# Mutations in a minibinder against 4a-hydroxytetrahydrobiopterin dehydratase

Target, 4a-hydroxytetrahydrobiopterin dehydratase from Gammaproteobacteria: MQLPTIHESWRLERNATGLARQFSFESYSQTRRFLDALADLSEREGYYPNLNFNRTQVNVGIEADAKTLGSKEYGFAAQTDTLISDRLVDEGE

Starting binder: SNPAKVYINAWVEIDEDGKIFIEEEIADIESEEEVPEEALEEILEKAKEYIEENADFFGEDDNFFEVIFNHRFDGQPFRVFVKVKRLN

Backbone model:
Amino acid sequence: MQLPTIHESWRLERNATGLARQFSFESYSQTRRFLDALADLSEREGYYPNLNFNRTQVNVGIEADAKTLGSKEYGFAAQTDTLISDRLVDEGE
Amino acid sequence: SNPAKVYINAWVEIDEDGKIFIEEEIADIESEEEVPEEALEEILEKAKEYIEENADFFGEDDNFFEVIFNHRFDGQPFRVFVKVKRLN
Repeated sequence: MQLPTIHESWRLERNATGLARQFSFESYSQTRRFLDALADLSEREGYYPNLNFNRTQVNVGIEADAKTLGSKEYGFAAQTDTLISDRLVDEGE
Repeated sequence: SNPAKVYINAWVEIDEDGKIFIEEEIADIESEEEVPEEALEEILEKAKEYIEENADFFGEDDNFFEVIFNHRFDGQPFRVFVKVKRLN
């Protein structure tokens, strides 16, 4: 089965054992809404990414359990991509 | 799927040369079992590394950011929550 398509802004990190993407928002309210949605997604999937965030920016980091990125990691990245479909600002570009 | 949770407060000063100084304290631990001191030592060091790697967030949001990461010690899973504040 092929890996899910993910947004072009995801980057390979940690010697290709991780994926990372930065999300940027216009306000703290939009940032909180994204964080809440991401938390809900994490609970549904049983997968918990690394996060680094301030009032308007969220870095989401996905690390492979088995040192190889697979469909689980790409799937979570793809589902994270869907959380910004409406009024949220995408990475500022 | 039920990791121990470790909550850390961190305070950061950045000097005139851009060098980062970090003070950390464990604010709380939520665990069904006692957490080994060695696990906490690894967690605190890893938190310091994340703070140093992401210190540029202070320039965007002035004085605050949060880091959340996973850690394992002897197969025991942890989720770590760090609140970071800049003092200067």

All structures and binding effects were predicted computationally rather than measured.

## Round 1. Glu60Arg/Arg79Trp

Binder Glu60 had no stable target contact, while Arg79, on strand 4, lay against target Tyr48 and hydrogen-bonded to the Pro49 backbone. Evaluating Glu60Arg/Arg79Trp suggested much poorer binding, and the parent sequence was kept. Arg60 made no contact. Trp79 covered target Gly46, Tyr47 and Tyr48 but lost the hydrogen bond, a possible cause.

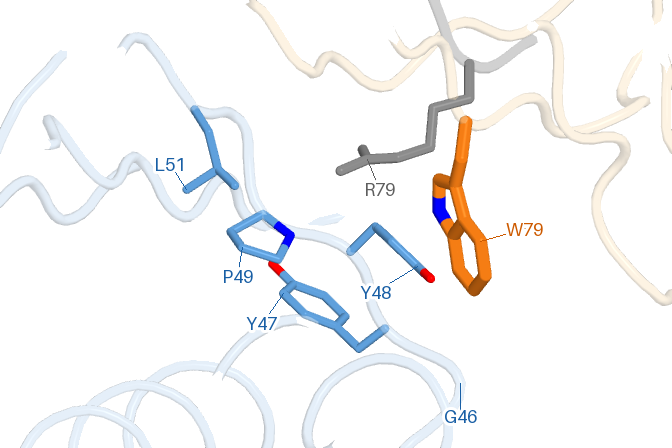
Arg79Trp near target Gly46, Tyr47, Tyr48 and Pro49, with the old side chain gray, the new one orange and target residues blue. Dashes in these pictures mark polar contacts in a single prediction; the discussion ignores those that don't recur across predictions.

## Round 2. Glu53Asp/Glu60Tyr/Glu66Gln

Binder Glu53 grazed target Arg14, Glu60 was free, and Glu66, on strand 3, paired backbones with target Phe53 and rested against it. These mutations were predicted to leave the interaction essentially alone and were not adopted. Asp53 and Tyr60 made no contact. Gln66 preserved both Phe53 contacts, which evidently needed no charge.

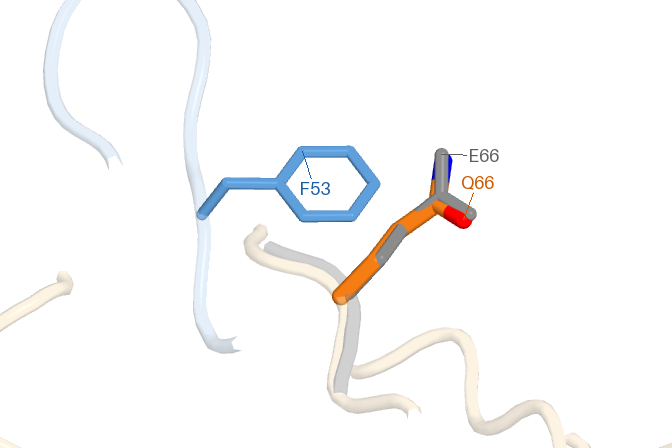
Glu66Gln beside target Phe53.

## Round 3. Phe73Tyr/Arg79Phe

Binder Phe73 lay outside the interface, whereas Arg79 engaged target Tyr48 and Pro49. In this variant, predicted recognition of the target was far poorer, and it was discarded. Tyr73 touched nothing on the target. Phe79 still met Tyr48, but its ring could not donate a hydrogen bond to Pro49, suggesting that packing alone was insufficient.

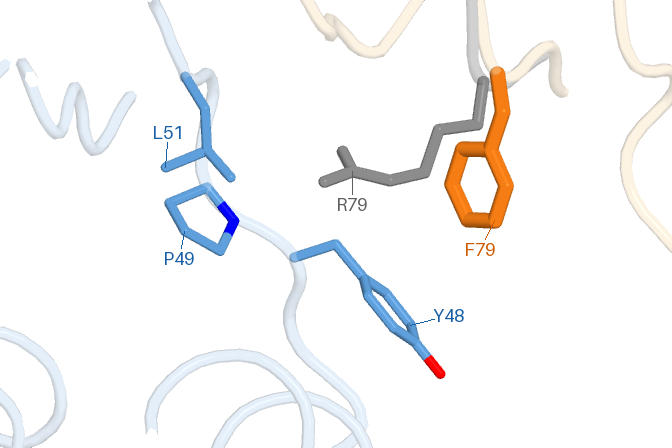
Arg79Phe near target Tyr48, Pro49 and Leu51.

## Round 4. Asp61Tyr/Ile68Leu

Binder Asp61 brushed target Arg55. Ile68, on strand 3, paired backbones with target Leu51 and nestled against Leu51 and Phe53. Asp61Tyr/Ile68Leu likely made the binder neither tighter nor looser in the model, so the parent sequence stood. Tyr61 made no contact, and Leu68, similarly sized and hydrophobic, reproduced the isoleucine's interactions.

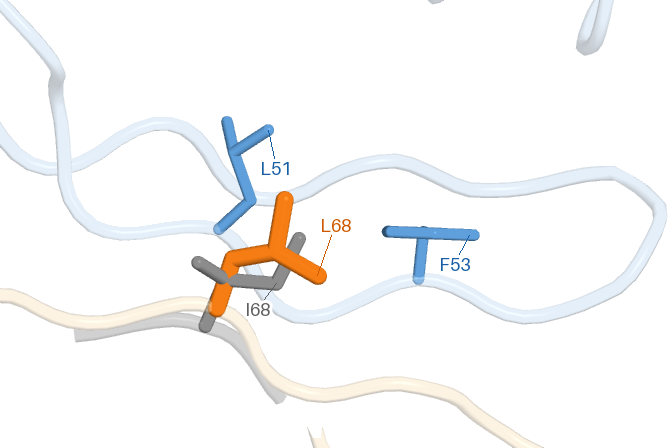
Ile68Leu beside target Leu51 and Phe53.

## Round 5. Asp61Gln/Arg79Trp

Binder Asp61 lightly touched target Arg55, and Arg79 held Tyr48 and Pro49. The variant was computed to be strongly affinity-lowering and was dropped. The Gln61 backbone hydrogen-bonded to Arg55, but Trp79 again traded the Pro49 bond for broader packing, implicating the mutation shared with round 1.

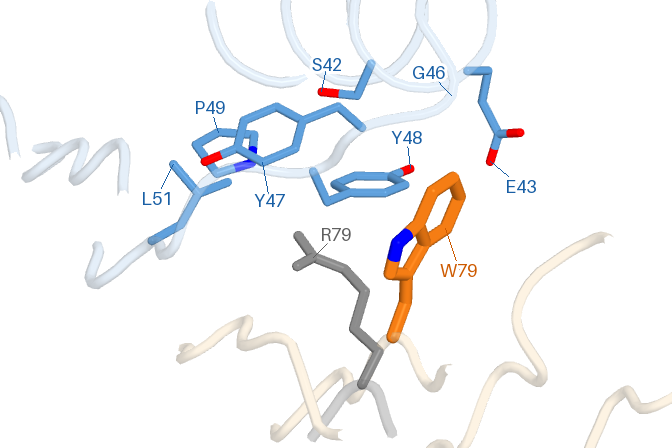
Arg79Trp near target Gly46, Tyr47, Tyr48 and Pro49.

## Round 6. Glu60His

Binder Glu60 occupied a loop without lasting target contact. Modelling Glu60His suggested unchanged binding, and it was not retained. His60 also stayed clear of the target, which probably explained the tolerance.

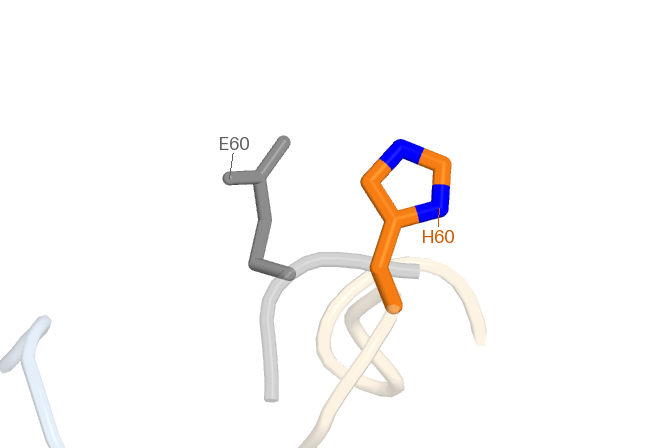
Glu60His, with the old binder laid onto the new pose and no target residue close enough to draw.

## Round 7. Phe57Glu/Glu66Leu/Phe69Tyr

Binder Phe57, on helix 1, covered target Asn52, Phe53, Asn54 and Asn59. Glu66 paired with target Phe53, and Phe69 leaned on Asn50. Together the mutations weakened the predicted interaction and were rejected. Leu66 and Tyr69 kept their predecessors' contacts, whereas Glu57 offered only a backbone hydrogen bond to target Asn54. Exchanging hydrophobic cover for a charge was the likeliest cost.

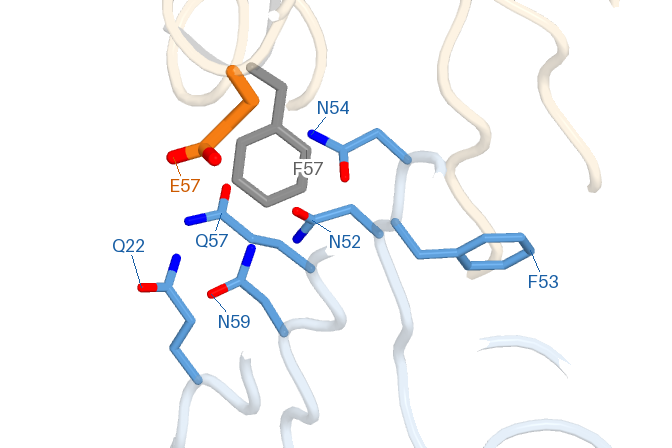
Phe57Glu near target Asn52, Phe53, Asn54 and Asn59.

## Round 8. Val67Thr/Asp74Glu

Binder Val67, on strand 3, skimmed target Leu51 and Asn52, while Asp74 was off the interface. Predicted recognition was better in this variant, which became the parent sequence. Thr67, similar to valine in shape but bearing a hydroxyl, hydrogen-bonded to Asn52. Glu74 made no contact, so the threonine was the more plausible contributor, though it was not tested alone.

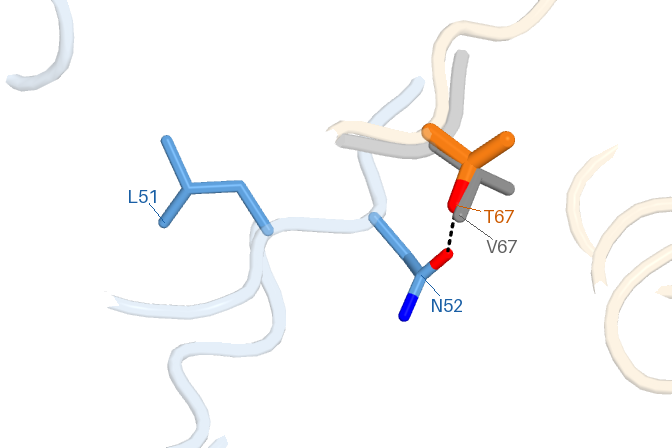
Val67Thr beside target Leu51 and Asn52.

## Round 9. Arg79Ser

Binder Arg79 still bridged target Tyr48 and the Pro49 backbone. Arg79Ser was expected to make a much looser binder and was set aside. Ser79, apparently too short, reached neither residue, and binder Asp62 lost a hydrogen bond to the target Arg55 backbone. This single mutation showed directly how much the prediction depended on the arginine.

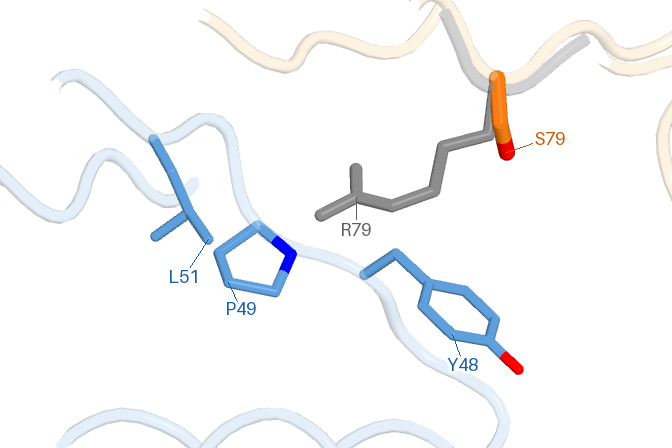
Arg79Ser near target Tyr48, Pro49 and Leu51.

## Round 10. Asn54Leu/Phe57Met/Arg79Glu

Binder Asn54 hydrogen-bonded to target Asn52, Phe57 covered the surface around it, and Arg79 engaged Tyr48 and Pro49. The variant was predicted to be sharply affinity-lowering and was not kept. Leu54 and Met57 merely rested on Asn52, and Glu79 scarcely reached Tyr48. Losing the arginine could have sufficed, leaving the other mutations' effects unresolved.

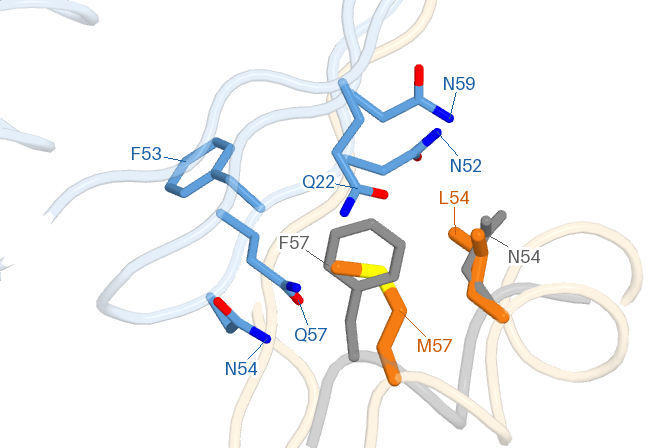
Phe57Met and Asn54Leu near target Asn52, Phe53, Asn54 and Asn59.

## Round 11. Phe57Leu

Binder Phe57 spread over target Asn52, Phe53, Asn54, Gln57 and Asn59, its backbone hydrogen-bonding to that Asn54. Computation on Phe57Leu suggested better binding, and it entered the parent sequence. Leu57 kept the backbone bond but packed against only Asn52 and Phe53. A smaller hydrophobic group may have fitted more comfortably, although the contacts did not explain the gain.

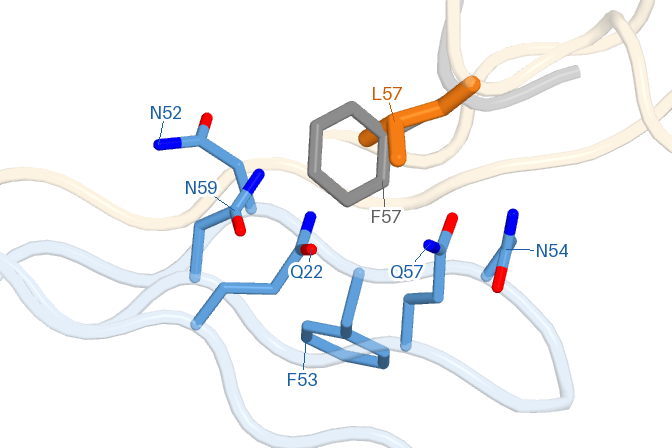
Phe57Leu near target Asn52, Phe53, Asn54, Gln57 and Asn59.

## Round 12. Tyr50Phe/Ile68Tyr/Phe69Val

Binder Tyr50, on helix 1, hydrogen-bonded to target Asn50, which Phe69 grazed, and Ile68 sat against Leu51 and Phe53. The mutations weakened the modelled interaction and were discarded. Phe50 touched Asn50 without bonding, while Tyr68 and Val69 kept the earlier contacts. Binder Glu53 gained a salt bridge to target Arg14, but Arg79 lost its Pro49 bond. The bulkier Tyr68 may have shifted the binder, though no mutation was isolated.

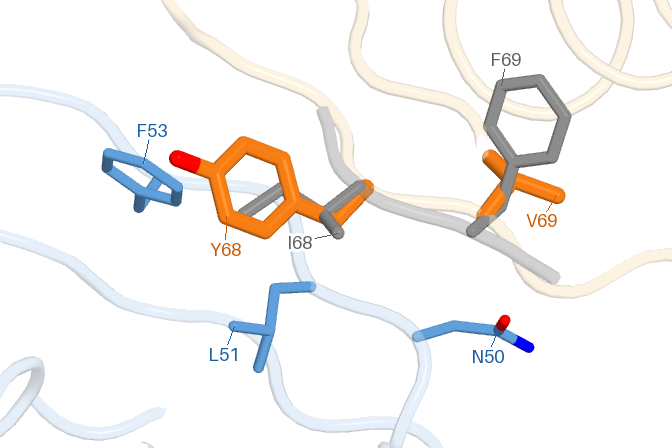
Ile68Tyr and Phe69Val near target Asn50, Leu51 and Phe53.

## Round 13. Phe64Glu

Binder Phe64, on strand 3, only brushed target Asn54. In the Phe64Glu variant, predicted recognition was intact, and the parent sequence remained. Glu64 was equally peripheral, presumably why so different a side chain was tolerated.

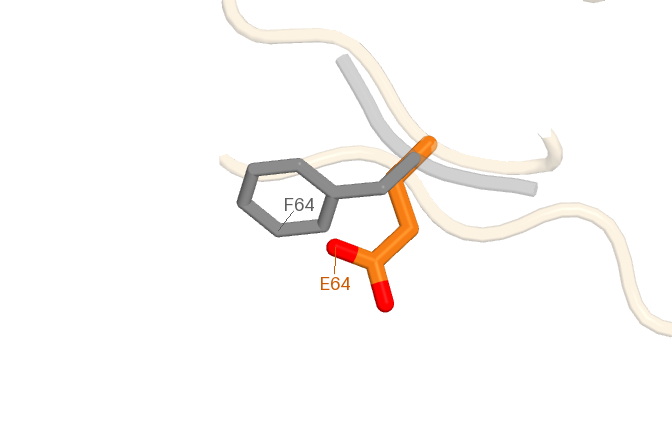
Phe64Glu, with no target residue close enough to draw.

## Round 14. Pro3Met/Ile29Val/Ser31Ala

None of binder Pro3, Ile29 or Ser31 made lasting target contact. The combination likely made a tighter binder, as modelled, and was carried forward. Met3 reached from its loop to target Tyr48, and binder Asp62 regained its bond to the Arg55 backbone. Val29 and Ala31 stayed away. Extra hydrophobic cover on Tyr48 was a plausible reason, but the mutations were not separated.

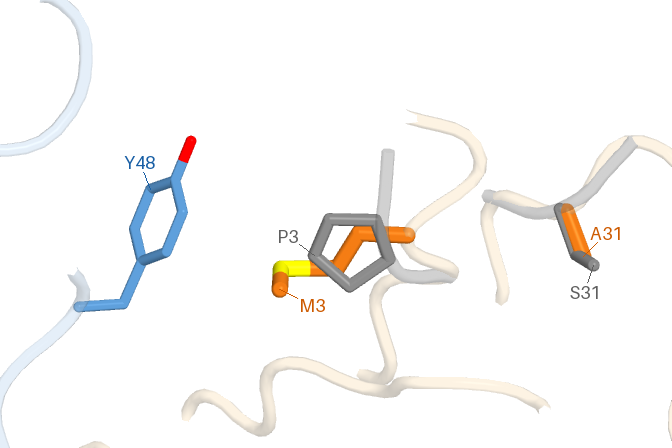
Pro3Met and Ser31Ala, with target Tyr48.

## Round 15. Asn54Tyr/Leu57Gln/Phe65Val

Binder Asn54 hydrogen-bonded to target Asn52, Leu57 rested on Asn52 and Phe53, and Phe65 lay against target Asn54. The variant was computed to be affinity-lowering and was rejected. Tyr54 touched Asn52 without bonding, binder Gln57 exchanged its packing for a hydrogen bond to target Asn59, and Val65 made only glancing contacts. Any of these losses could have contributed.

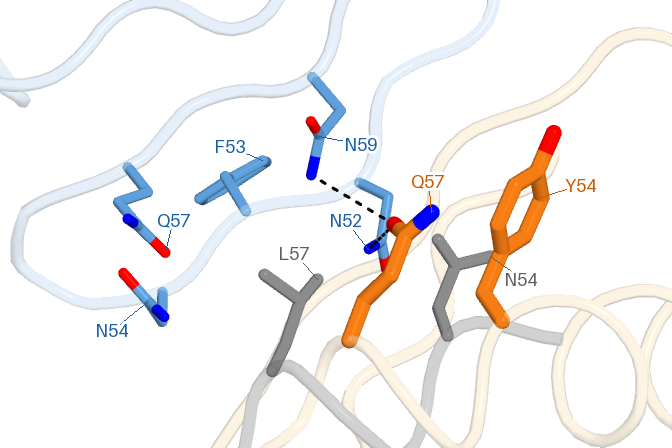
Leu57Gln and Asn54Tyr near target Asn52, Phe53, Asn54 and Asn59.

## Round 16. Glu41Lys/Tyr50Arg/Leu57Met

Binder Glu41 was off the interface, Tyr50 touched and hydrogen-bonded to target Asn50, and Leu57 covered Asn52 and Phe53. Modelling suggested unchanged binding, so the parent sequence was kept. Lys41 made no contact, and Arg50 bonded to target Asn52 instead. Met57 preserved the hydrophobic cover and extended it to target Asn54, so methionine appeared acceptable here.

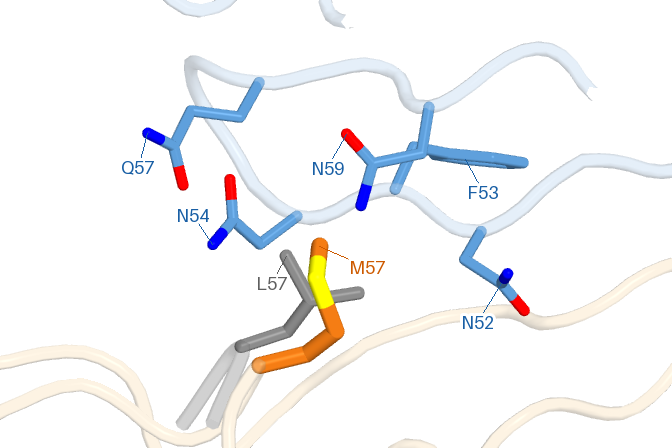
Leu57Met near target Asn52, Phe53 and Asn54.

## Round 17. Tyr50Arg

Binder Tyr50 lay against target Asn50 and hydrogen-bonded to it. By itself, Tyr50Arg left the predicted interaction about the same and was not adopted. Arg50 only grazed Asn50, implying that the tyrosine's bond was dispensable and probably not the main loss in round 12.

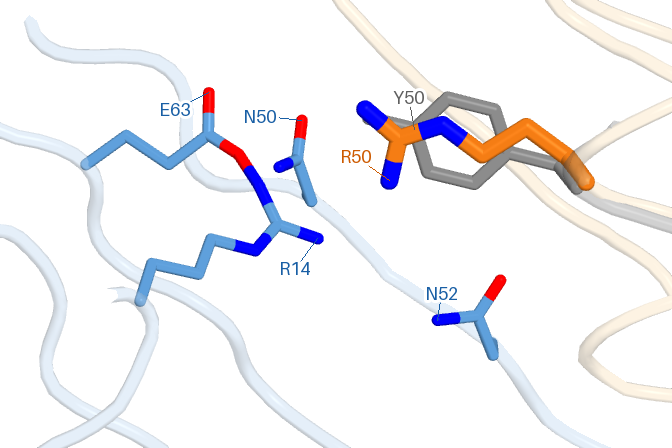
Tyr50Arg near target Arg14, Asn50, Asn52 and Glu63.

## Round 18. Asn70Asp

Binder Asn70, on strand 3, hydrogen-bonded to the target Tyr48 backbone. In the Asn70Asp variant, predicted recognition was poorer, and it was dropped. Asp70 hardly touched Tyr48, and binder Met3, Tyr50 and Arg79 lost their respective links to target Tyr48, Asn50 and Pro49. Aspartate lacks the amide hydrogen-bond donor, and its absence probably unsettled this end of the interface.

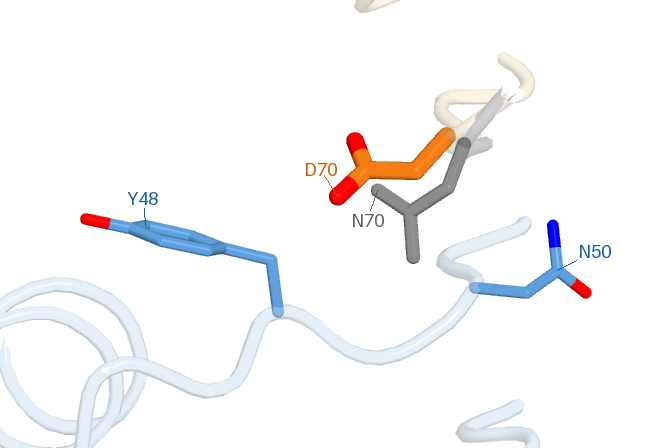
Asn70Asp near target Tyr48 and Asn50.

## Final design and target preferences

The best design, from round 14, carried Pro3Met/Ile29Val/Ser31Ala/Phe57Leu/Val67Thr/Asp74Glu. Its interface was confidently modelled, and it was predicted to bind far better than the starting binder.

Final binder: SNMAKVYINAWVEIDEDGKIFIEEEIADVEAEEEVPEEALEEILEKAKEYIEENADLFGEDDNFFETIFNHRFEGQPFRVFVKVKRLN

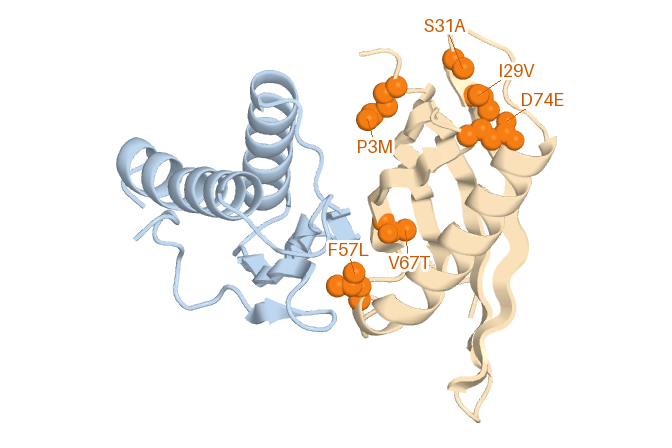
The final complex, with the target pale blue, the binder pale orange and side chains differing from the start as orange spheres.

The predictions favored a binder strand pairing with target Leu51 and Phe53 through the backbones of positions 68 and 66. Position 68 accepted isoleucine or leucine, and position 66 needed no charge. At the target's Tyr48–Pro49 loop, they favored hydrogen-bond donors to the backbone: Asn70 and especially Arg79, whose aromatic, small and acidic replacements all accompanied large predicted losses. Met3 beside target Tyr48 belonged to an improved variant.

Around target Asn52 and Phe53, the predictions favored hydrogen bonds from binder Thr67 and Asn54, with a medium hydrophobic side chain at position 57, preferably leucine. Binder positions 50, 60 and 64 tolerated the single mutations tried. They argued against replacing Arg79 or placing aspartate at position 70 and, less certainly because other mutations were present, against polar residues at 57, tyrosine at 68, and giving up binder Asn54 or Phe65.